# Minibinder designs against TBC/LysM-associated domain containing 2

Target, TBC/LysM-associated domain containing 2 (Boreoeutheria): MKGLRWRYTPLPSQVEDALSEEQGEEEEEEKEEEAAPAPIAEDLTEPQLTEASQVLGASEIRQLSFHLPSRVTGHPWNLVCTSRDGFSLRSLYRQMEGHSGPVLLVLRDQDGQTFGAFSSSAIRLSKGFYGTGETFLFSFSPQLKVFKWTGSNTFFVKGDLDSLMMGSGSGKFGLWLDGDLYHGGSYPCATFNNEVLARQEQFCIKELEAWVLS

Starting binder: SQYFNAPDARELAALLQRSFDRVRDQLAGATPAQRKNMREFLRDVGRGKVPTPLVRPAYKAMLSEHVDDDDVREIMGELDAALERIRRRNQ

Backbone model:
Amino acid sequence: MKGLRWRYTPLPSQVEDALSEEQGEEEEEEKEEEAAPAPIAEDLTEPQLTEASQVLGASEIRQLSFHLPSRVTGHPWNLVCTSRDGFSLRSLYRQMEGHSGPVLLVLRDQDGQTFGAFSSSAIRLSKGFYGTGETFLFSFSPQLKVFKWTGSNTFFVKGDLDSLMMGSGSGKFGLWLDGDLYHGGSYPCATFNNEVLARQEQFCIKELEAWVLS
Amino acid sequence: SQYFNAPDARELAALLQRSFDRVRDQLAGATPAQRKNMREFLRDVGRGKVPTPLVRPAYKAMLSEHVDDDDVREIMGELDAALERIRRRNQ
Repeated sequence: MKGLRWRYTPLPSQVEDALSEEQGEEEEEEKEEEAAPAPIAEDLTEPQLTEASQVLGASEIRQLSFHLPSRVTGHPWNLVCTSRDGFSLRSLYRQMEGHSGPVLLVLRDQDGQTFGAFSSSAIRLSKGFYGTGETFLFSFSPQLKVFKWTGSNTFFVKGDLDSLMMGSGSGKFGLWLDGDLYHGGSYPCATFNNEVLARQEQFCIKELEAWVLS
Repeated sequence: SQYFNAPDARELAALLQRSFDRVRDQLAGATPAQRKNMREFLRDVGRGKVPTPLVRPAYKAMLSEHVDDDDVREIMGELDAALERIRRRNQ
């Protein structure tokens, strides 16, 4: 039994999430023109989202974008699945049909912790683990930590109707989501040598977004 | 958050061990270090040291690293039946 209905967290829209994306306000004493070309370079690297994220703010988006493979640079982030669209992995896999990835999966849990994974390819039902070493896990506390492939195994992603696993090592999964997208878990795992992504090894999912970056 | 009591934890560990033994030939691809860690997991389950909600996904992950998906599905079905029995008798 789920016990809880999947809820869209009533976060402020995009405005508050764009707190420091511009940074221009900190040095807005420069009213005059050549207002210095240097600050502009960072705006040119900011990714374009097809709609506002309910999980990531502007600072988090910028931090994550720095760690994405160069092949996704310049491509918009396309929101293909949110917790509002359904309450199951089946719904997630259906929304992923027709997409080849790569995918940014972002979660917020009951404690307000933001974390997730970048998958080199679409998240799908699979017979075994799949993916590549471009796959990574991440967390914010509130600074971004990125956990990249260690090279010790190739257990990147495993998709089932009742379970999605990312990273593994002798049963210690890096990120696990249950079939109802209600509970999840995180251990340090051999694939990524990650820390526990949430505040504890067990968590409840409050928000989930899947973005295709192609 | 909760842990299994001692008799339930031992029952689960025995079930996991039996299913683990059934697929031993497929685990030949695991390294000695990986096999050691698998034994430690089974031991931790039997000692009630694995949180109740994490036993299932951890064992599924462990099997999915090396075991054919059809066998994993069968084994997980057996585990689900045992977990349901335990849940019912502890209500």

All structures and binding outcomes here are computed predictions, and none is measured.

## Design 1: A58S and S64T

The starting binder is the first parent sequence. In its helix 3, A58 grazes target G171 and F173, and S64 grazes target F129 and K158. The A58S/S64T variant is predicted to engage the target far less strongly than the parent sequence, so both mutations are dropped.

T64 packs against target F129 and K158, while S58 makes only glancing contact. Elsewhere, binder Q34 loses its hydrogen bond to target S170, and binder D69 its salt bridge to target K158. These losses may outweigh the added packing.

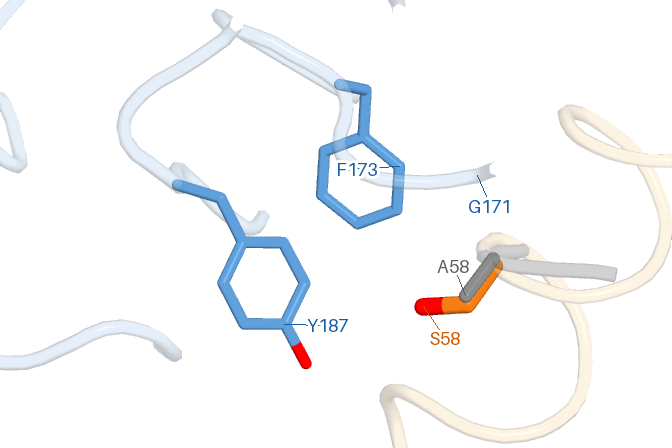
A58S beside target G171, F173 and Y187, with the old side chain gray, the new one orange and target residues blue. These views use one predicted model apiece and draw its polar contacts as dashes; the discussion ignores those that don't recur across predictions.

## Design 2: V50Q and T52A

Loop residue V50 brushes target Y187, and T52 in helix 3 has no lasting contact. Given V50Q and T52A, the variant is expected to surpass the parent sequence in binding, and it becomes the new parent.

Q50 lightly touches target K172 and Y187, and A52 stays clear. The contacts do not explain the gain, though alanine may stabilize the helix better than threonine.

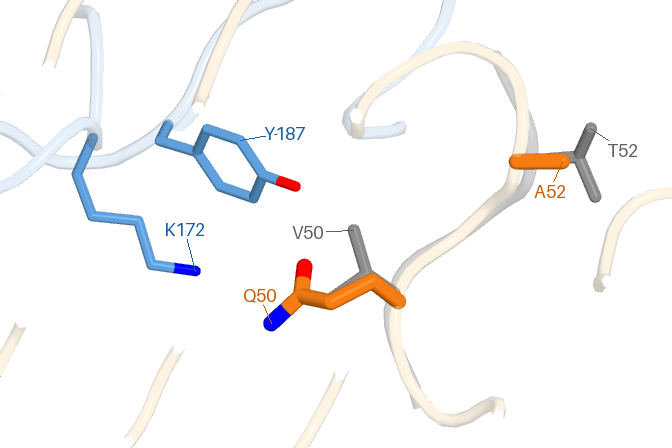
V50Q and T52A with target K172 and Y187.

## Design 3: R56A and A58G

In helix 3, R56 forms a salt bridge with target D162, and A58 lies near target G171 and F173. With R56A and A58G in place, the binder is predicted to underperform the parent sequence by a wide margin. Neither is kept.

A56 loses the salt bridge, while G58 still skims the same residues. Removing a charge pair and putting flexible glycine in a helix could both contribute.

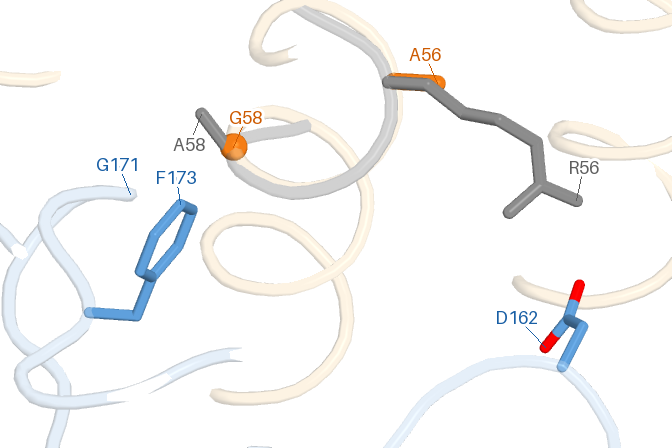
R56A and A58G with target D162, G171 and F173.

## Design 4: Q50L and L54F

Q50 sits at the edge of target K172 and Y187, while L54 in helix 3 packs against target W176, Y187 and Q202. Q50L with L54F likely makes a much looser binder, and the parent sequence stands.

The pose shifts. L50 meets target K172, and F54 spreads across target K172, F173, W176, G185 and Y187. However, binder K60 stops packing against target D160 and S163, and binder A61 leaves target M165. The larger ring may lever the rest of helix 3 away.

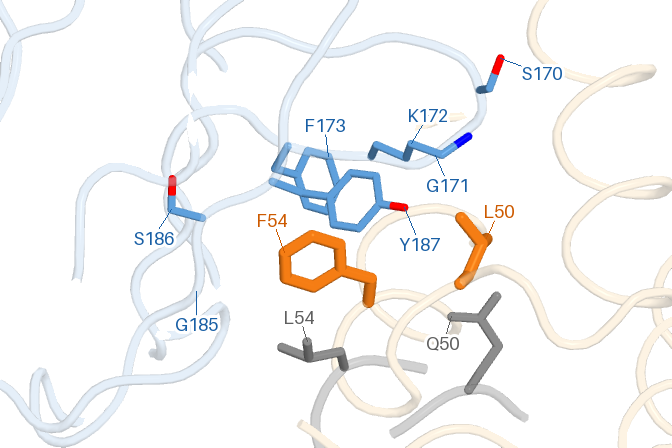
Q50L and L54F among target residues including K172, F173, W176 and Y187.

## Design 5: Q50I and E65D

Q50 has only light contacts. Loop residue E65 rests against target F155 and hydrogen-bonds to target S168 and the backbone of G169, S170 and G171. The Q50I/E65D variant is modelled as engaging the target less strongly than the parent sequence and is set aside.

In a shifted pose, I50 touches target K172, and D65 trades the hydrogen bonds for a salt bridge to target K158. Aspartate may be too short to reach the loop that glutamate holds in this parent, though Q50I could share the cost.

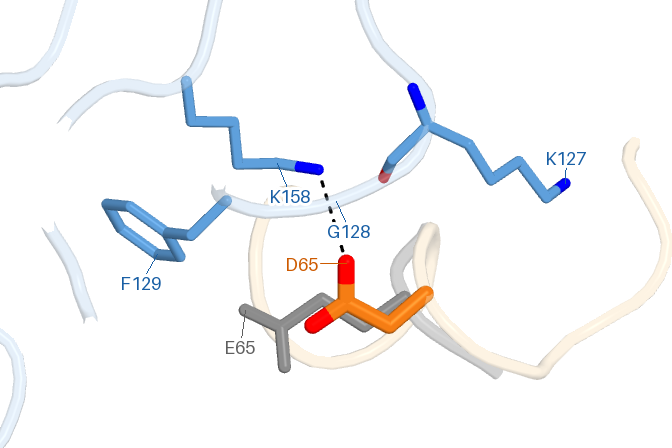
E65D with target K127, G128, F129 and K158, the old binder laid onto the new pose.

## Design 6: A58T and R73L

A58 grazes target G171 and F173, and R73 in helix 4 makes no steady contact. Given A58T and R73L, the variant is expected to roughly equal the parent sequence, which is retained.

T58 packs against target G171, L73 brushes target D160, and binder L54 loses its packing against target W176. Threonine appears tolerable at 58, so a hydroxyl there is unlikely by itself to explain design 1.

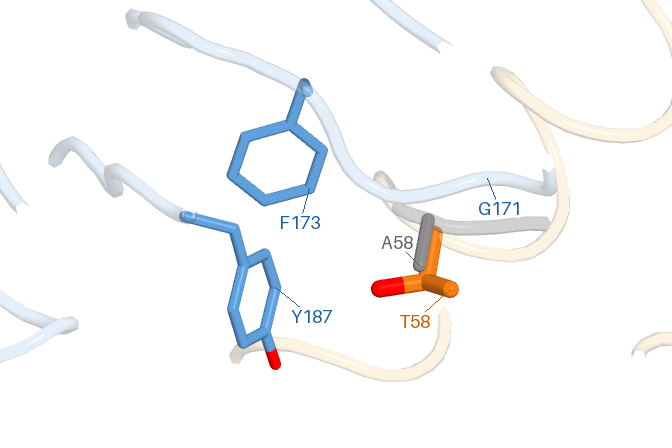
A58T beside target G171, F173 and Y187.

## Design 7: N37L and E65K

N37 in helix 2 lies against target S170, and E65 hydrogen-bonds to the same target loop. With N37L and E65K in place, the binder is predicted to fall far behind the parent sequence, and both are discarded.

The model cannot place this variant reliably, so its contacts are unknown. Lysine cannot accept the hydrogen bonds that glutamate does, and leucine removes a second polar group near the loop. Either could matter.

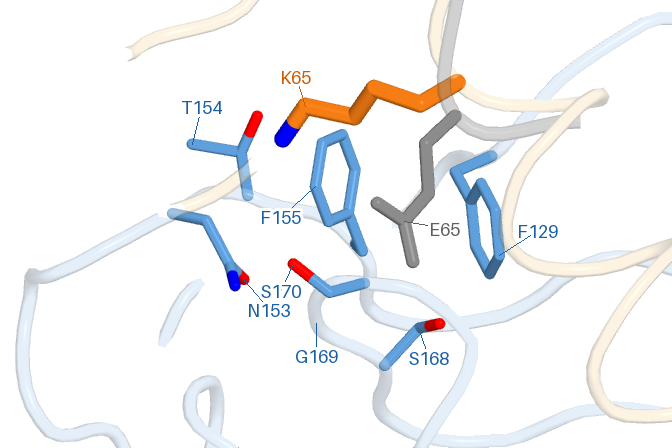
E65K near target F155, S168, G169 and S170, the variant laid onto the earlier design's pose.

## Design 8: D44N and P53V

D44 in helix 2 has no stable contact, and P53 in helix 3 packs against target Q202. D44N with P53V likely makes a tighter binder than the parent sequence, and this variant becomes the parent.

N44 hydrogen-bonds to the backbone of target S170, and V53 reaches target W176 as well as Q202. The pose shifts, bringing binder Q34 and N37 against target F155. Asparagine can donate a hydrogen bond where aspartate cannot, and valine offers the tryptophan a branched nonpolar surface. Both plausibly help, but their effects are not separated.

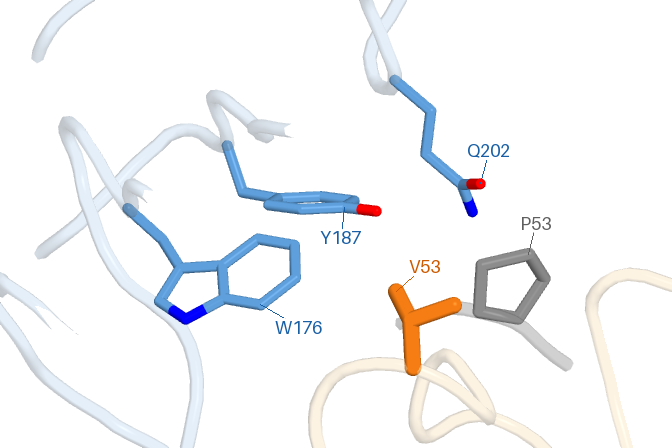
P53V with target W176, Y187 and Q202.

## Design 9: N44H and K49E

N44 bonds to the backbone of target S170, and loop residue K49 just reaches target K172. The N44H/K49E variant is predicted to engage the target less strongly than the parent sequence, so it is not kept.

Neither new residue holds a contact, even though E49 is opposite in charge to target K172. Binder E40 also loses its hydrogen bond to target S170. A weaker hold on this loop is the likely cost.

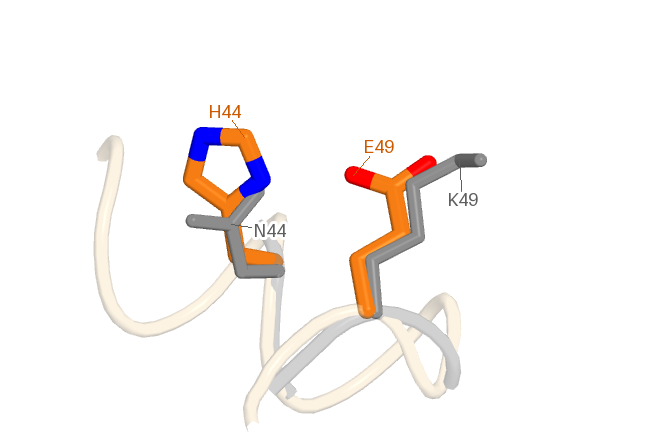
N44H and K49E, the old binder laid onto the new pose, with no target residue close enough to draw.

## Design 10: Y3R and P57N

Y3, in the N-terminal loop, grazes target E201, and P57 in helix 3 packs against target W176. Given Y3R and P57N, the variant is expected to fall far short of the parent sequence and is dropped.

R3 forms a salt bridge with target E201. N57 leaves the tryptophan for target D162, S163 and D178, and in the shifted pose binder P51 loses target K172 and Y187. The new polar contacts apparently do not make up for the lost packing.

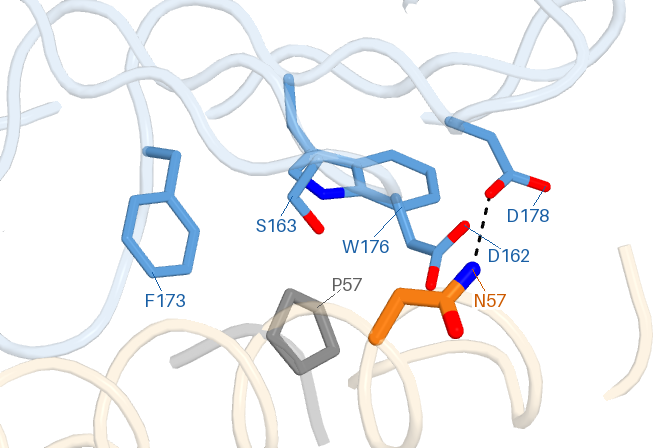
P57N with target D162, S163, F173, W176 and D178.

## Design 11: E40L and L54A

E40 in helix 2 hydrogen-bonds to target S170, and L54 now nestles among target K172, F173, W176 and Y187. With E40L and L54A in place, the binder is predicted to underperform the parent sequence badly. Both are discarded.

L40 touches target S170 without the hydrogen bond, A54 only skims target W176, and the pose moves. Alanine is probably too small to fill this aromatic patch, and the missing bond may add to the loss.

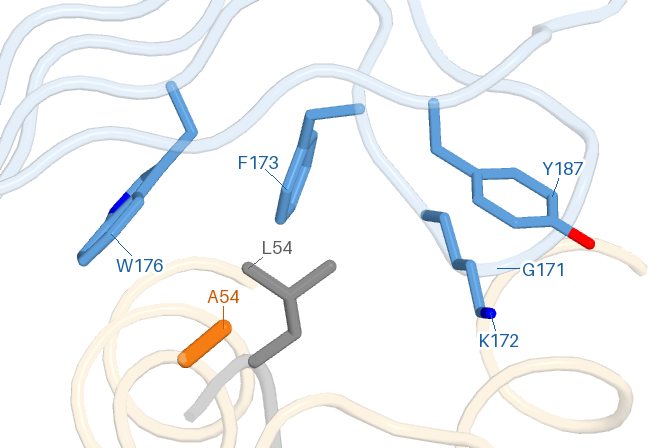
L54A with target G171, K172, F173, W176 and Y187.

## Design 12: T31S and M62L

Loop residue T31 has no steady contact, and M62 in helix 3 brushes target G171. T31S with M62L likely leaves binding neither tighter nor looser, and the parent sequence stays.

Neither new residue holds onto the target. Binder A33 gains packing against target F155, while binder K60 loses its salt bridge to target D162. Both mutated positions seem peripheral in this pose.

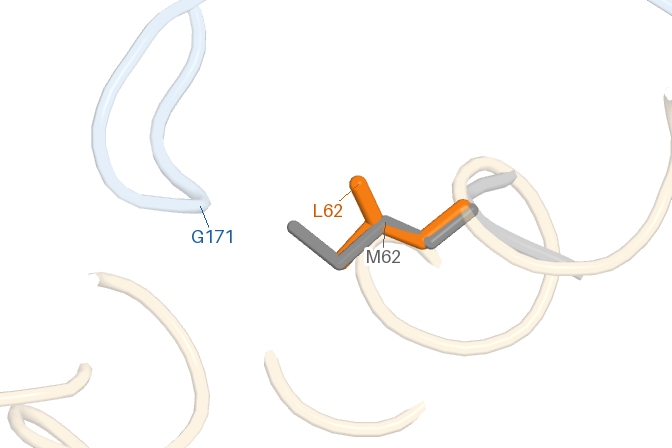
M62L near target G171.

## Design 13: E40R and L54R

E40 bonds to target S170, and L54 occupies the aromatic patch. The E40R/L54R variant is modelled as engaging the target far less strongly than the parent sequence and is rejected.

R40 loses contact, R54 keeps only target Y187, and the shifted pose takes binder Q34 and N37 off target F155. A long, charged side chain probably suits this patch poorly. Phenylalanine, alanine and arginine at 54 all accompany large predicted losses, suggesting that leucine's size and shape matter, although each comes with a second mutation.

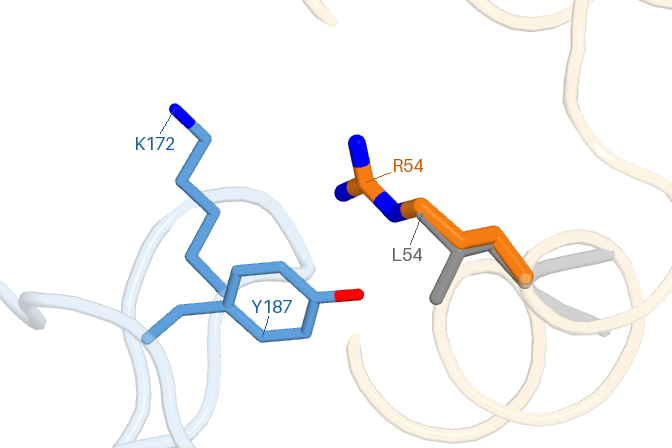
L54R with target K172 and Y187, the old binder laid onto the new pose.

## Design 14: Y3K and Q34M

Y3 lightly touches target E201, and Q34 in helix 2 packs against target F155. Given Y3K and Q34M, the variant is expected to bind about as well as the parent sequence, which is retained.

K3 makes no lasting contact, while M34 reaches target F129 as well as F155, with no evident net benefit. Replacing Y3 with a basic residue seems tolerable, which points toward P57N as the likelier problem in design 10.

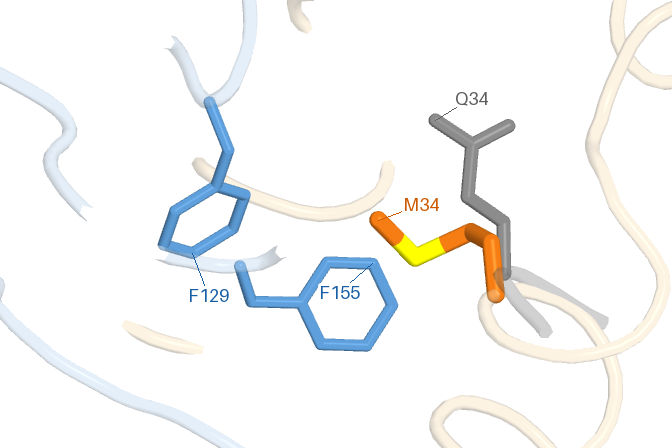
Q34M with target F129 and F155.

## Design 15: V53I and S64N

In helix 3, V53 packs against target W176 and Q202, and S64 now hydrogen-bonds to target K158 and the backbone of K127. With V53I and S64N in place, the binder is predicted to roughly match the parent sequence. Neither is carried forward.

I53 keeps the same partners as valine, and N64 retains the bond to target K158 but not K127. These conservative changes seem to preserve most of the fit.

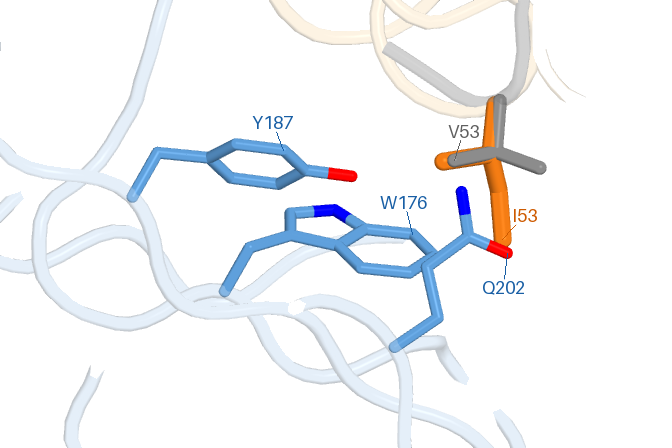
V53I with target W176, Y187 and Q202.

## Design 16: Q2H and E65D

Q2, in the N-terminal loop, grazes target E201 and Q202. E65 now lies against target K127 and G128, with a backbone-to-backbone hydrogen bond to K127. Q2H with E65D likely makes the binder neither tighter nor looser, so the parent sequence stands.

H2 hydrogen-bonds to target Q202, and D65 forms a salt bridge with target K158. Unlike in design 5, this parent's E65 does not hold the target's S168–G171 loop, so shortening it may cost less. The accompanying mutation also differs.

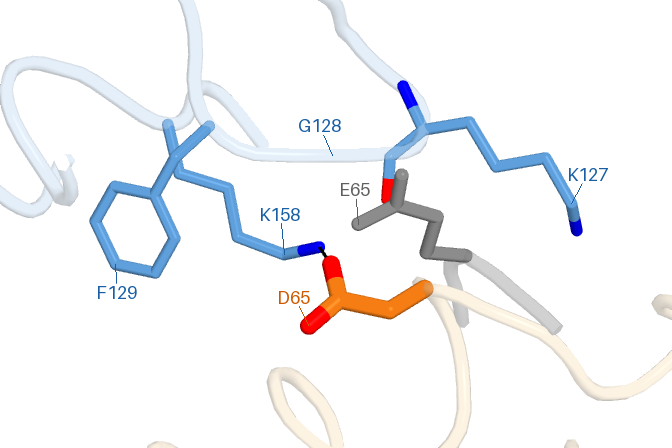
E65D with target K127, G128, F129 and K158.

## The final design and what the target wants

The best overall is design 8, which carries D44N, V50Q, T52A and P53V and is predicted to bind far better than the starting binder.

Final sequence: SQYFNAPDARELAALLQRSFDRVRDQLAGATPAQRKNMREFLRNVGRGKQPAVLVRPAYKAMLSEHVDDDDVREIMGELDAALERIRRRNQ

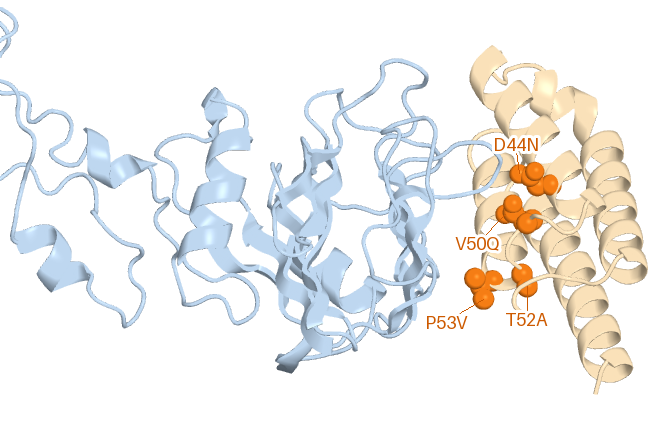
The whole final complex, with the target pale blue, the binder pale orange and side chains that differ from the start as orange spheres.

Because mutations come in pairs, preferences at single positions remain inferences. The predictions favor a compact nonpolar face on helix 3 against target F173, W176 and Y187: leucine at binder position 54, valine or isoleucine at 53 and proline at 57, with P51 alongside. Alanine or threonine fits at 58.

The target's G169–G171 loop appears to want hydrogen-bonding partners, supplied by binder N37, E40, N44 and Q50, while binder Q34 and N37 rest against target F155. Complementary charges flank these contacts, with binder R56 and K60 meeting the target's acidic D160/D162 patch and binder D69 meeting target K127. In the final pose, a small polar residue at 64 and either acidic residue at 65 suit the region around target K158. Positions 2, 3, 31 and 62 look permissive.

The predictions argue against aromatic, tiny or charged residues at 54, asparagine at 57, and removing the charge at 56 alongside glycine at 58. They also disfavor giving up the polar side chains facing the target's loop. An added contact offers little predicted benefit when it displaces those already holding the interface.